Engineer: The target is a tail assembly chaperone from an unclassified Caudoviricetes phage, possibly just one domain of it.

Target: MIINGKEITAKPIDFNATIELNDLGGDIYSFGTKPLAALRAYLAYCEGVSAEEAGQEIEAHIIGGGGLSDLSTAFMKACDDSAFFKAMITKAKTAEKKQAKNA

Starting minibinder, 84 residues: GEIEEAEKKFKKLFKSLEEEMAEIMERKFDKFIEAMEKGNKDEAMGYLKILKFFLSMLALEIDDDIYVELFDGYLKFVANVKEQ

Computed backbone of the complex, before any changes:
Amino acid sequence: MIINGKEITAKPIDFNATIELNDLGGDIYSFGTKPLAALRAYLAYCEGVSAEEAGQEIEAHIIGGGGLSDLSTAFMKACDDSAFFKAMITKAKTAEKKQAKNA
Amino acid sequence: GEIEEAEKKFKKLFKSLEEEMAEIMERKFDKFIEAMEKGNKDEAMGYLKILKFFLSMLALEIDDDIYVELFDGYLKFVANVKEQ
């Protein structure tokens, strides 16, 4: 994918990736409720930069006329390719209970 | 019946998505249908949770009217799994 003029290789999501994503502000259990934080964290993870730097890149990308579609697609594909991620989201009973309470 | 009509409408809405996104959504929806045909309620709910997660990601990229219709379909499928 290309973000702010840089070509970035999408990284796979495994258990260790989820730990790094959490440290970057992308809690895997709440990706469904905080999609911008998830995208920022994933971009930071793919590049090996801070969440703040990734956020600035996303902002510059959008100001320059870019969109989030390629980043969103890369993230969705990485999640869909990850047996670990799918197992985790399907067993998130706490998130399911909280969402049902708020619905 | 009503479920088959909802399935057709839901898959039709996938055509309004980018090709790779549509393929991902369709694969998960097909797995949901397979689980329902096997009578595996827990497996079916698992696939609906994955679809809900991906739907929230799509909210950034798709028209609000498309998002609302997809989310409405999701709720109908959840209700169907829980009731019958």

Where is the site?

Analyst: On a mostly helical surface, where the target's F31, P35, L36, L39, F75, M76, F85 and I89 form a hydrophobic patch bordered by polar S69, T73, D80 and K86. The structures and effects on binding are all computed, not measured.

Engineer: The binder's E61 touches the target's L68 and hydrogen-bonds to S69 and S72. Say we engineer in E61K: gain, loss, or no real change?

Analyst: A predicted loss, with no reliable placement for the mutant. Lysine probably cannot replace a carboxylate that accepts hydrogen bonds.

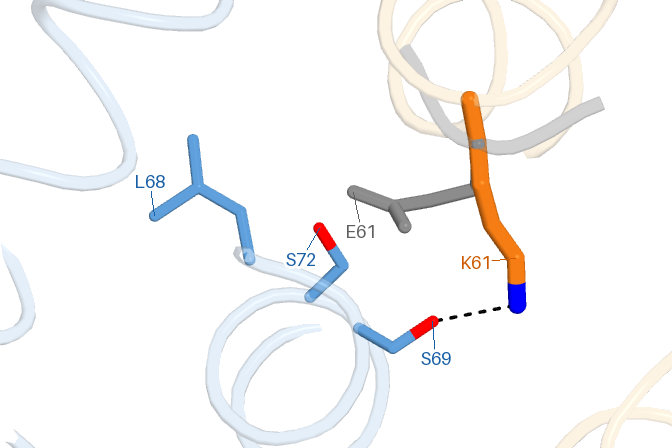
E61K near the target's L68, S69 and S72, with the old side chain gray, the new one orange and target residues blue. In every panel, a dashed line is a polar contact in that particular model; the text counts only contacts that most of the models share.

Engineer: F54, in the binder's third helix, rests against the target's M76, C79 and D80. Would F54R hurt binding?

Analyst: Yes, it's predicted to hurt, and the binding arrangement becomes uncertain. Despite D80 nearby, a charged group likely substitutes poorly for the ring.

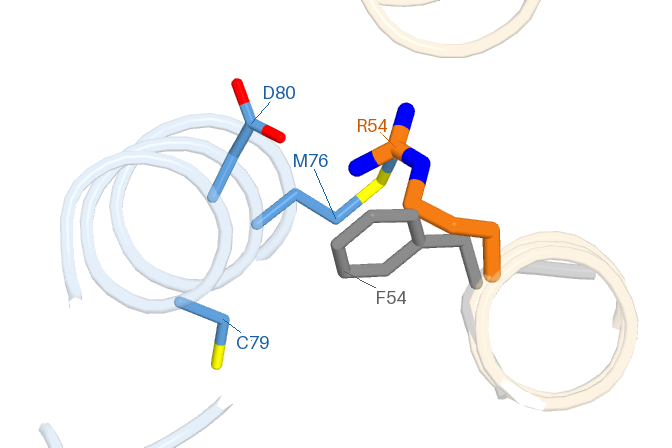
F54R, overlaid on the earlier pose, with the target's M76, C79 and D80.

Engineer: R27, in the binder's second helix, forms a salt bridge with the target's D80. Does R27Y favour binding or disfavour it?

Analyst: The prediction disfavours it and offers no trustworthy pose. Neutral tyrosine cannot keep the charge pairing, which may be why.

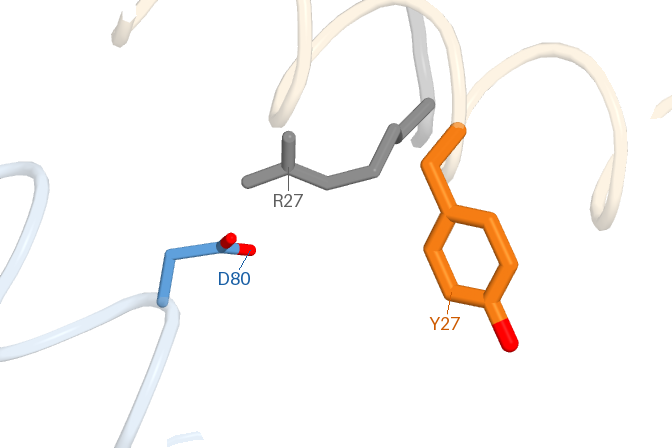
R27Y, overlaid on the earlier pose, with the target's D80.

Engineer: The binder's L58 leans on the target's M76. With L58Y, do we gain, lose or stay level?

Analyst: We lose, by prediction. The mutant's placement is unclear, but tyrosine may be too bulky or polar here.

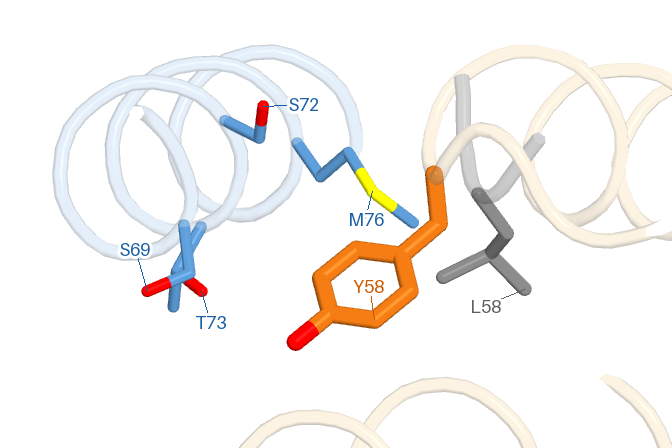
L58Y near the target's S69, S72, T73 and M76.

Engineer: The binder's F53 sits among the target's F31, F75, F85 and I89. Would F53I hurt?

Analyst: No, it's expected to help. Isoleucine gives up F75 but keeps the others. Elsewhere, the binder's Y47 reaches K86, S56 reaches P35, and E61 hydrogen-bonds to L68's backbone, while K28 no longer sits close to the like-charged K86. The smaller side chain may let the helix settle better. This becomes the best design so far.

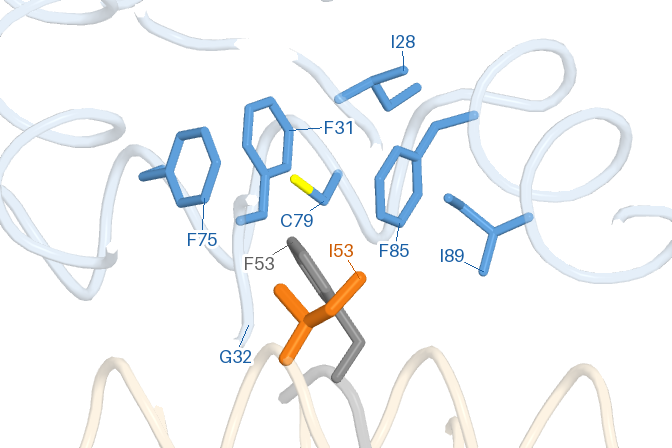
F53I among the target's F31, F75, F85 and I89.

Engineer: In that design, the binder's L60 contacts the target's P35, L36 and L39. How does L60E affect binding?

Analyst: It's strongly disfavoured in the model, with no dependable pose. Burying a charge against those nonpolar residues is probably costly.

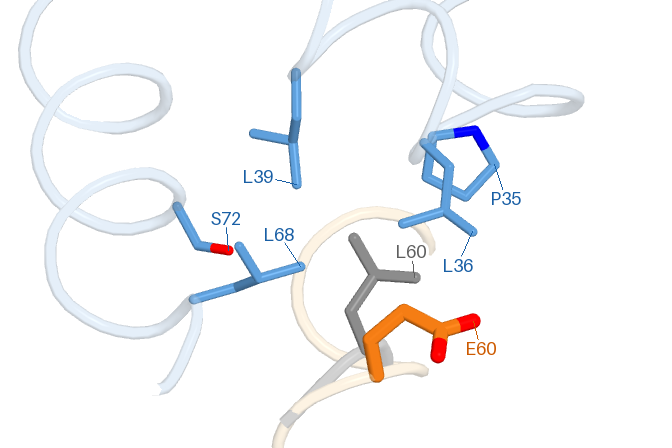
L60E near the target's P35, L36 and L39.

Engineer: The binder's I24 lies against the target's M76, K77 and D80. Say we introduce I24F: gain, loss, or neither?

Analyst: A large predicted loss. The docking is uncertain, though a rigid ring may not fit between these helices.

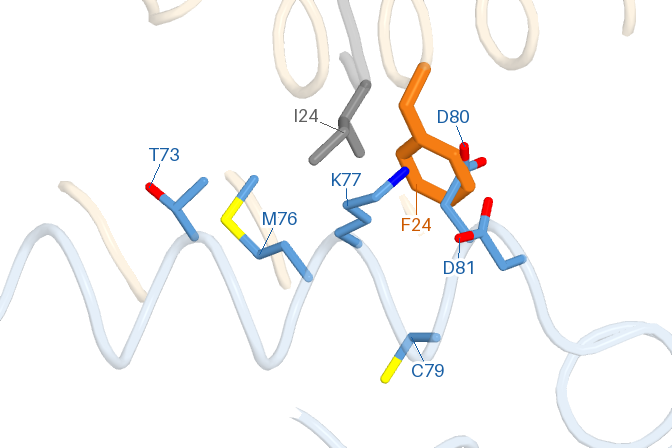
I24F, overlaid on the earlier pose, with the target's M76, K77 and D80.

Engineer: Back to the binder's L58, against the target's M76. Would L58R do harm?

Analyst: Yes, predicted binding falls, without a convincing pose. Arginine and tyrosine are both larger and more polar than leucine, so this spot seems to prefer something compact and nonpolar.

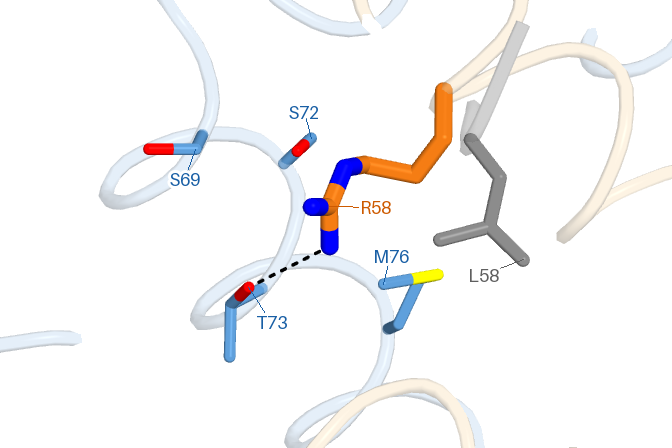
L58R near the target's S69, S72, T73 and M76.

Engineer: The binder's K28 touches the target's D80 and forms a salt bridge with it. Does K28N favour binding or disfavour it?

Analyst: It strongly favours predicted binding. Asparagine hydrogen-bonds to both D80 and K86, although the binder's M25, Y47 and I50 lose contact with M76, K86 and F85, respectively. A short, neutral amide can both donate and accept, which likely suits these oppositely charged neighbours. F53I/K28N is now the best design so far.

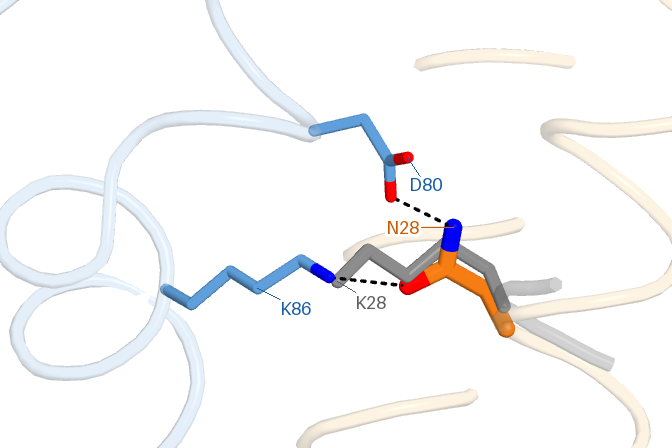
K28N with the target's D80 and K86.

Engineer: With N28 in place, the binder's R27 still pairs with the target's D80. Is R27Y a gain or a loss here?

Analyst: A large computed loss, again with no reliable placement. Asparagine's hydrogen bond apparently cannot stand in for that salt bridge.

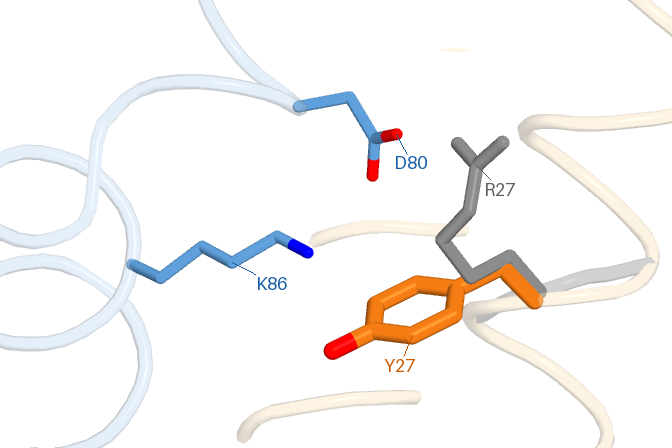
R27Y, overlaid on the earlier pose, with the target's D80 and K86.

Engineer: The binder's M57 nestles against the target's P35, L39, F75 and M76. Would M57L hurt?

Analyst: No, likely no real effect on predicted binding. Leucine keeps those partners, though the binder's S56 slips off P35. Either hydrophobic side chain seems to serve, and M57 stays.

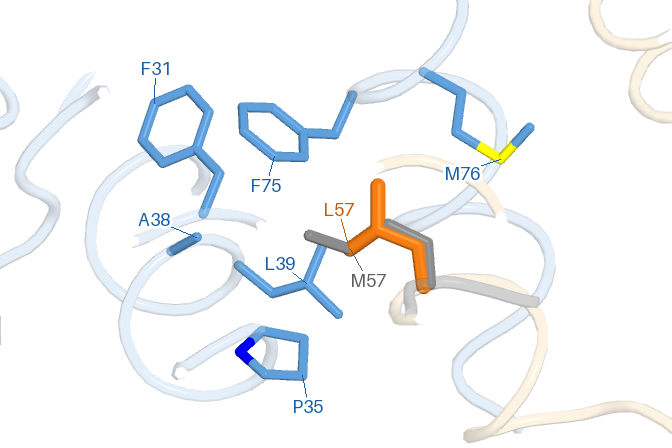
M57L among the target's P35, L39, F75 and M76.

Engineer: The binder's D42 makes a salt bridge with the target's K97. Is D42P favourable or unfavourable?

Analyst: Neither, the prediction suggests. Proline makes no lasting target contact, so this peripheral bridge probably contributes little. The mutation isn't carried forward.

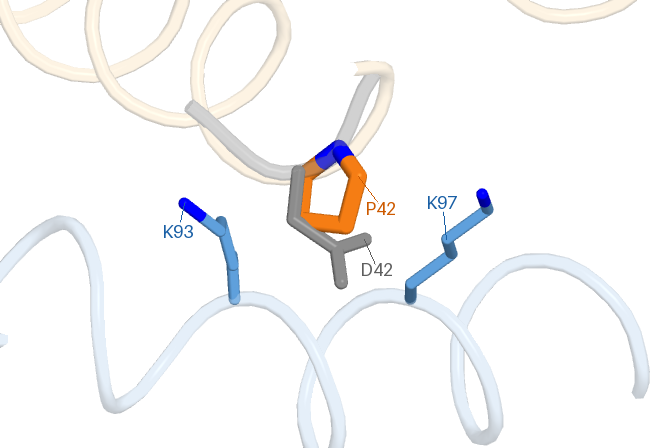
D42P near the target's K93 and K97.

Engineer: The binder's F54 still covers the target's M76, C79 and D80. Say we put in F54M: gain, loss, or no change?

Analyst: A modelled loss. Methionine reaches only M76. Taken with the arginine mutant, this suggests the broad ring matters, beyond simply being hydrophobic.

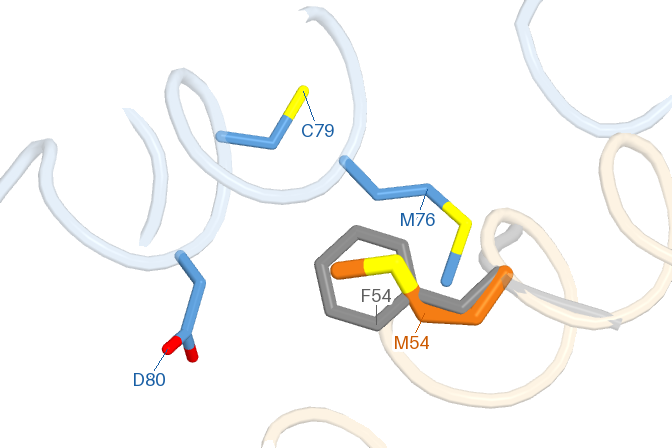
F54M with the target's M76, C79 and D80.

Engineer: The binder's M21 touches the target's S69, T73 and M76. Would M21F weaken binding?

Analyst: Yes, it's predicted to. Phenylalanine keeps T73 and M76 and trades S69 for S72. Those contacts don't explain the drop, though a bulky ring may sit poorly among hydroxyl groups.

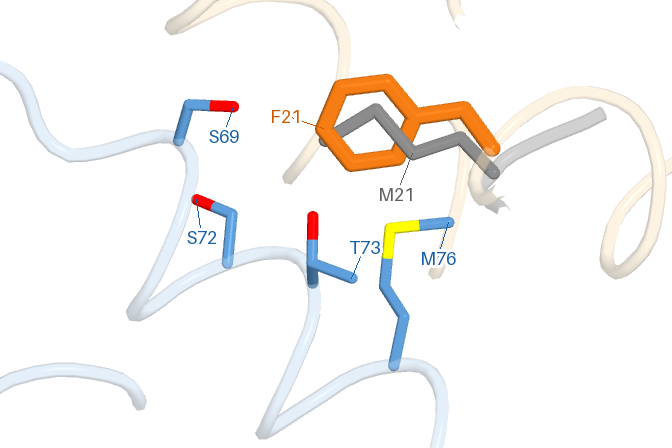
M21F with the target's S69, S72, T73 and M76.

Engineer: The binder's N28 hydrogen-bonds to the target's D80 and K86. Which way does N28Y push binding?

Analyst: Sharply down, in the model. Tyrosine touches both but hydrogen-bonds only to D80. The binder's E20 gains a salt bridge with K77, yet I24 and F54 leave D80, and L58 leaves M76. The large ring probably disturbs the neighbouring packing.

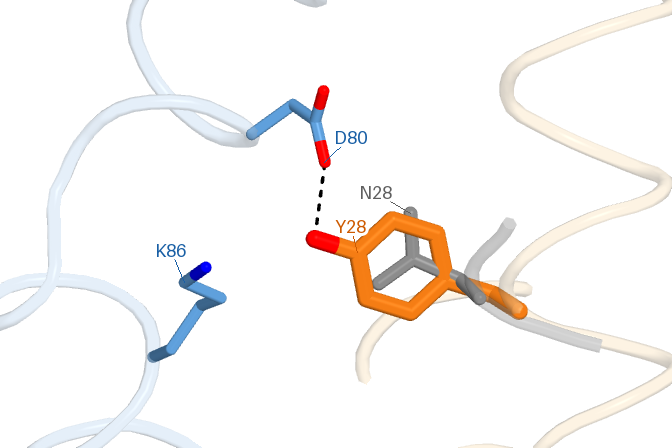
N28Y with the target's D80 and K86.

Engineer: Take the binder's M21 again, against the target's S69, T73 and M76. Is M21Q a gain, a loss, or neither?

Analyst: A predicted gain. Glutamine still touches T73 and M76 and adds a hydrogen bond to T73, while the binder's L60 picks up L68. It seems to combine methionine's reach with a polar tip that phenylalanine also lacks. The best design so far is now F53I/K28N/M21Q.

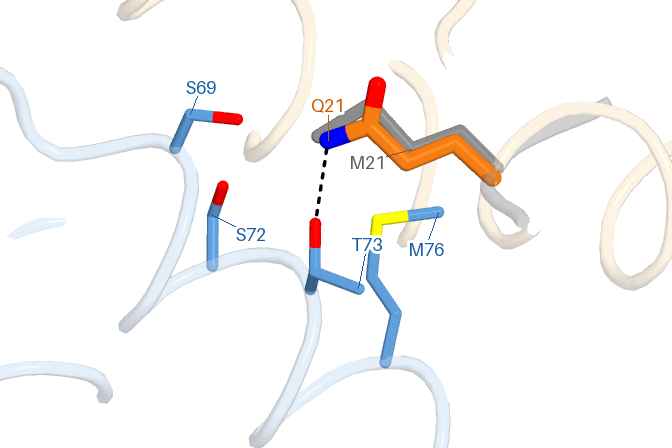
M21Q with the target's S69, S72, T73 and M76.

Engineer: D64, in the binder's fourth helix, has no persistent contact with the target. Would D64P hurt?

Analyst: No, little change is expected. Proline also stays clear of the target, which likely explains it. D64 remains.

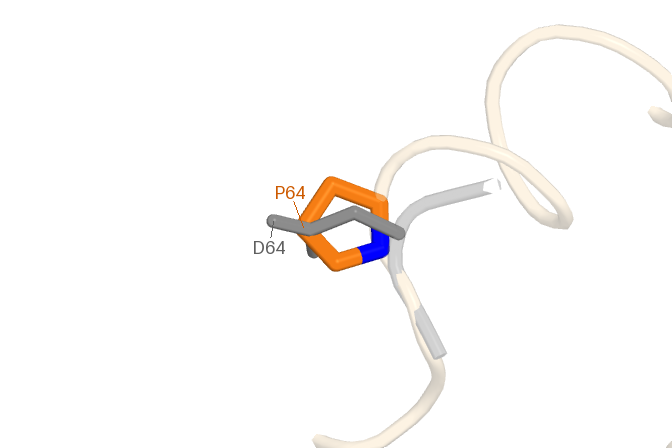
D64P, with no target residue close enough to draw.

Engineer: The binder's S56 touches the target's G32 and P35 and hydrogen-bonds to G32's backbone. Does S56D favour binding or disfavour it?

Analyst: It's predicted to disfavour it. Aspartate still touches G32 but loses the hydrogen bond and P35, and the binder's L60 lets go of L68. This close approach probably needs a small hydroxyl rather than a charge.

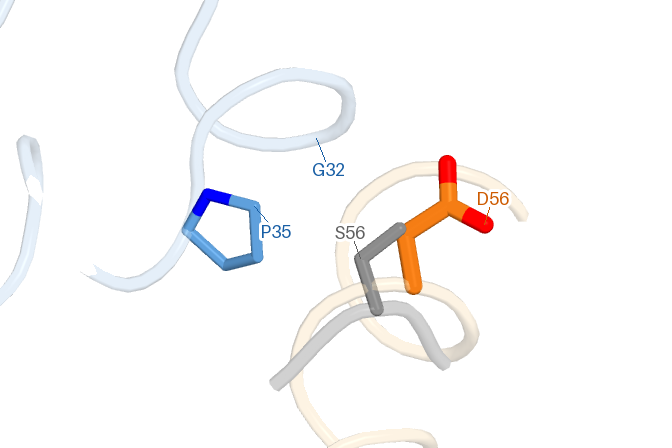
S56D with the target's G32 and P35.

Engineer: Which design is best overall?

Analyst: M21Q/K28N/F53I, with a confidently modelled interface and far better predicted binding than the start.

Final sequence: GEIEEAEKKFKKLFKSLEEEQAEIMERNFDKFIEAMEKGNKDEAMGYLKILKIFLSMLALEIDDDIYVELFDGYLKFVANVKEQ

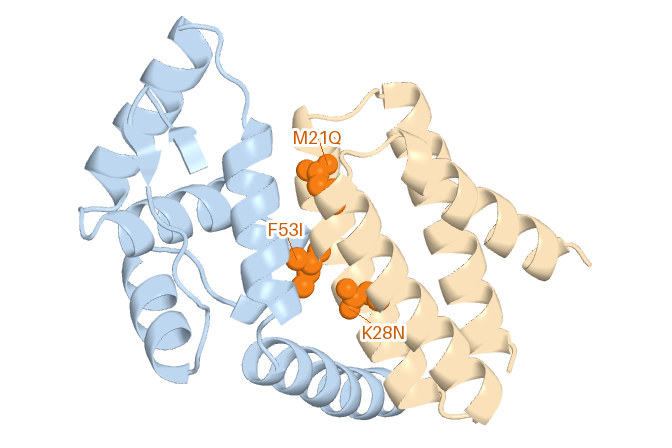
The final complex, with the target pale blue, the binder pale orange and the changed side chains as orange spheres.

Engineer: So what does this target want from a binder?

Analyst: The predictions favour a snug hydrophobic core on the binder: isoleucine at 53 against the target's F31, F85 and I89, phenylalanine at 54 over M76 and C79, methionine or leucine at 57, and compact aliphatic side chains at 24, 58 and 60.

Around it, they favour well-matched polar groups: the binder's Q21 for T73, R27 for D80, N28 between D80 and K86, S56 for G32's backbone, and E61 by L68 and S69. Binder positions 42 and 64 seem to matter little.

They argue against charges at 54, 56, 58 or 60, a charge reversal at 61, and aromatic rings at 21, 24, 27, 28 or 58. The explanations are least certain for mutants without a reliable pose.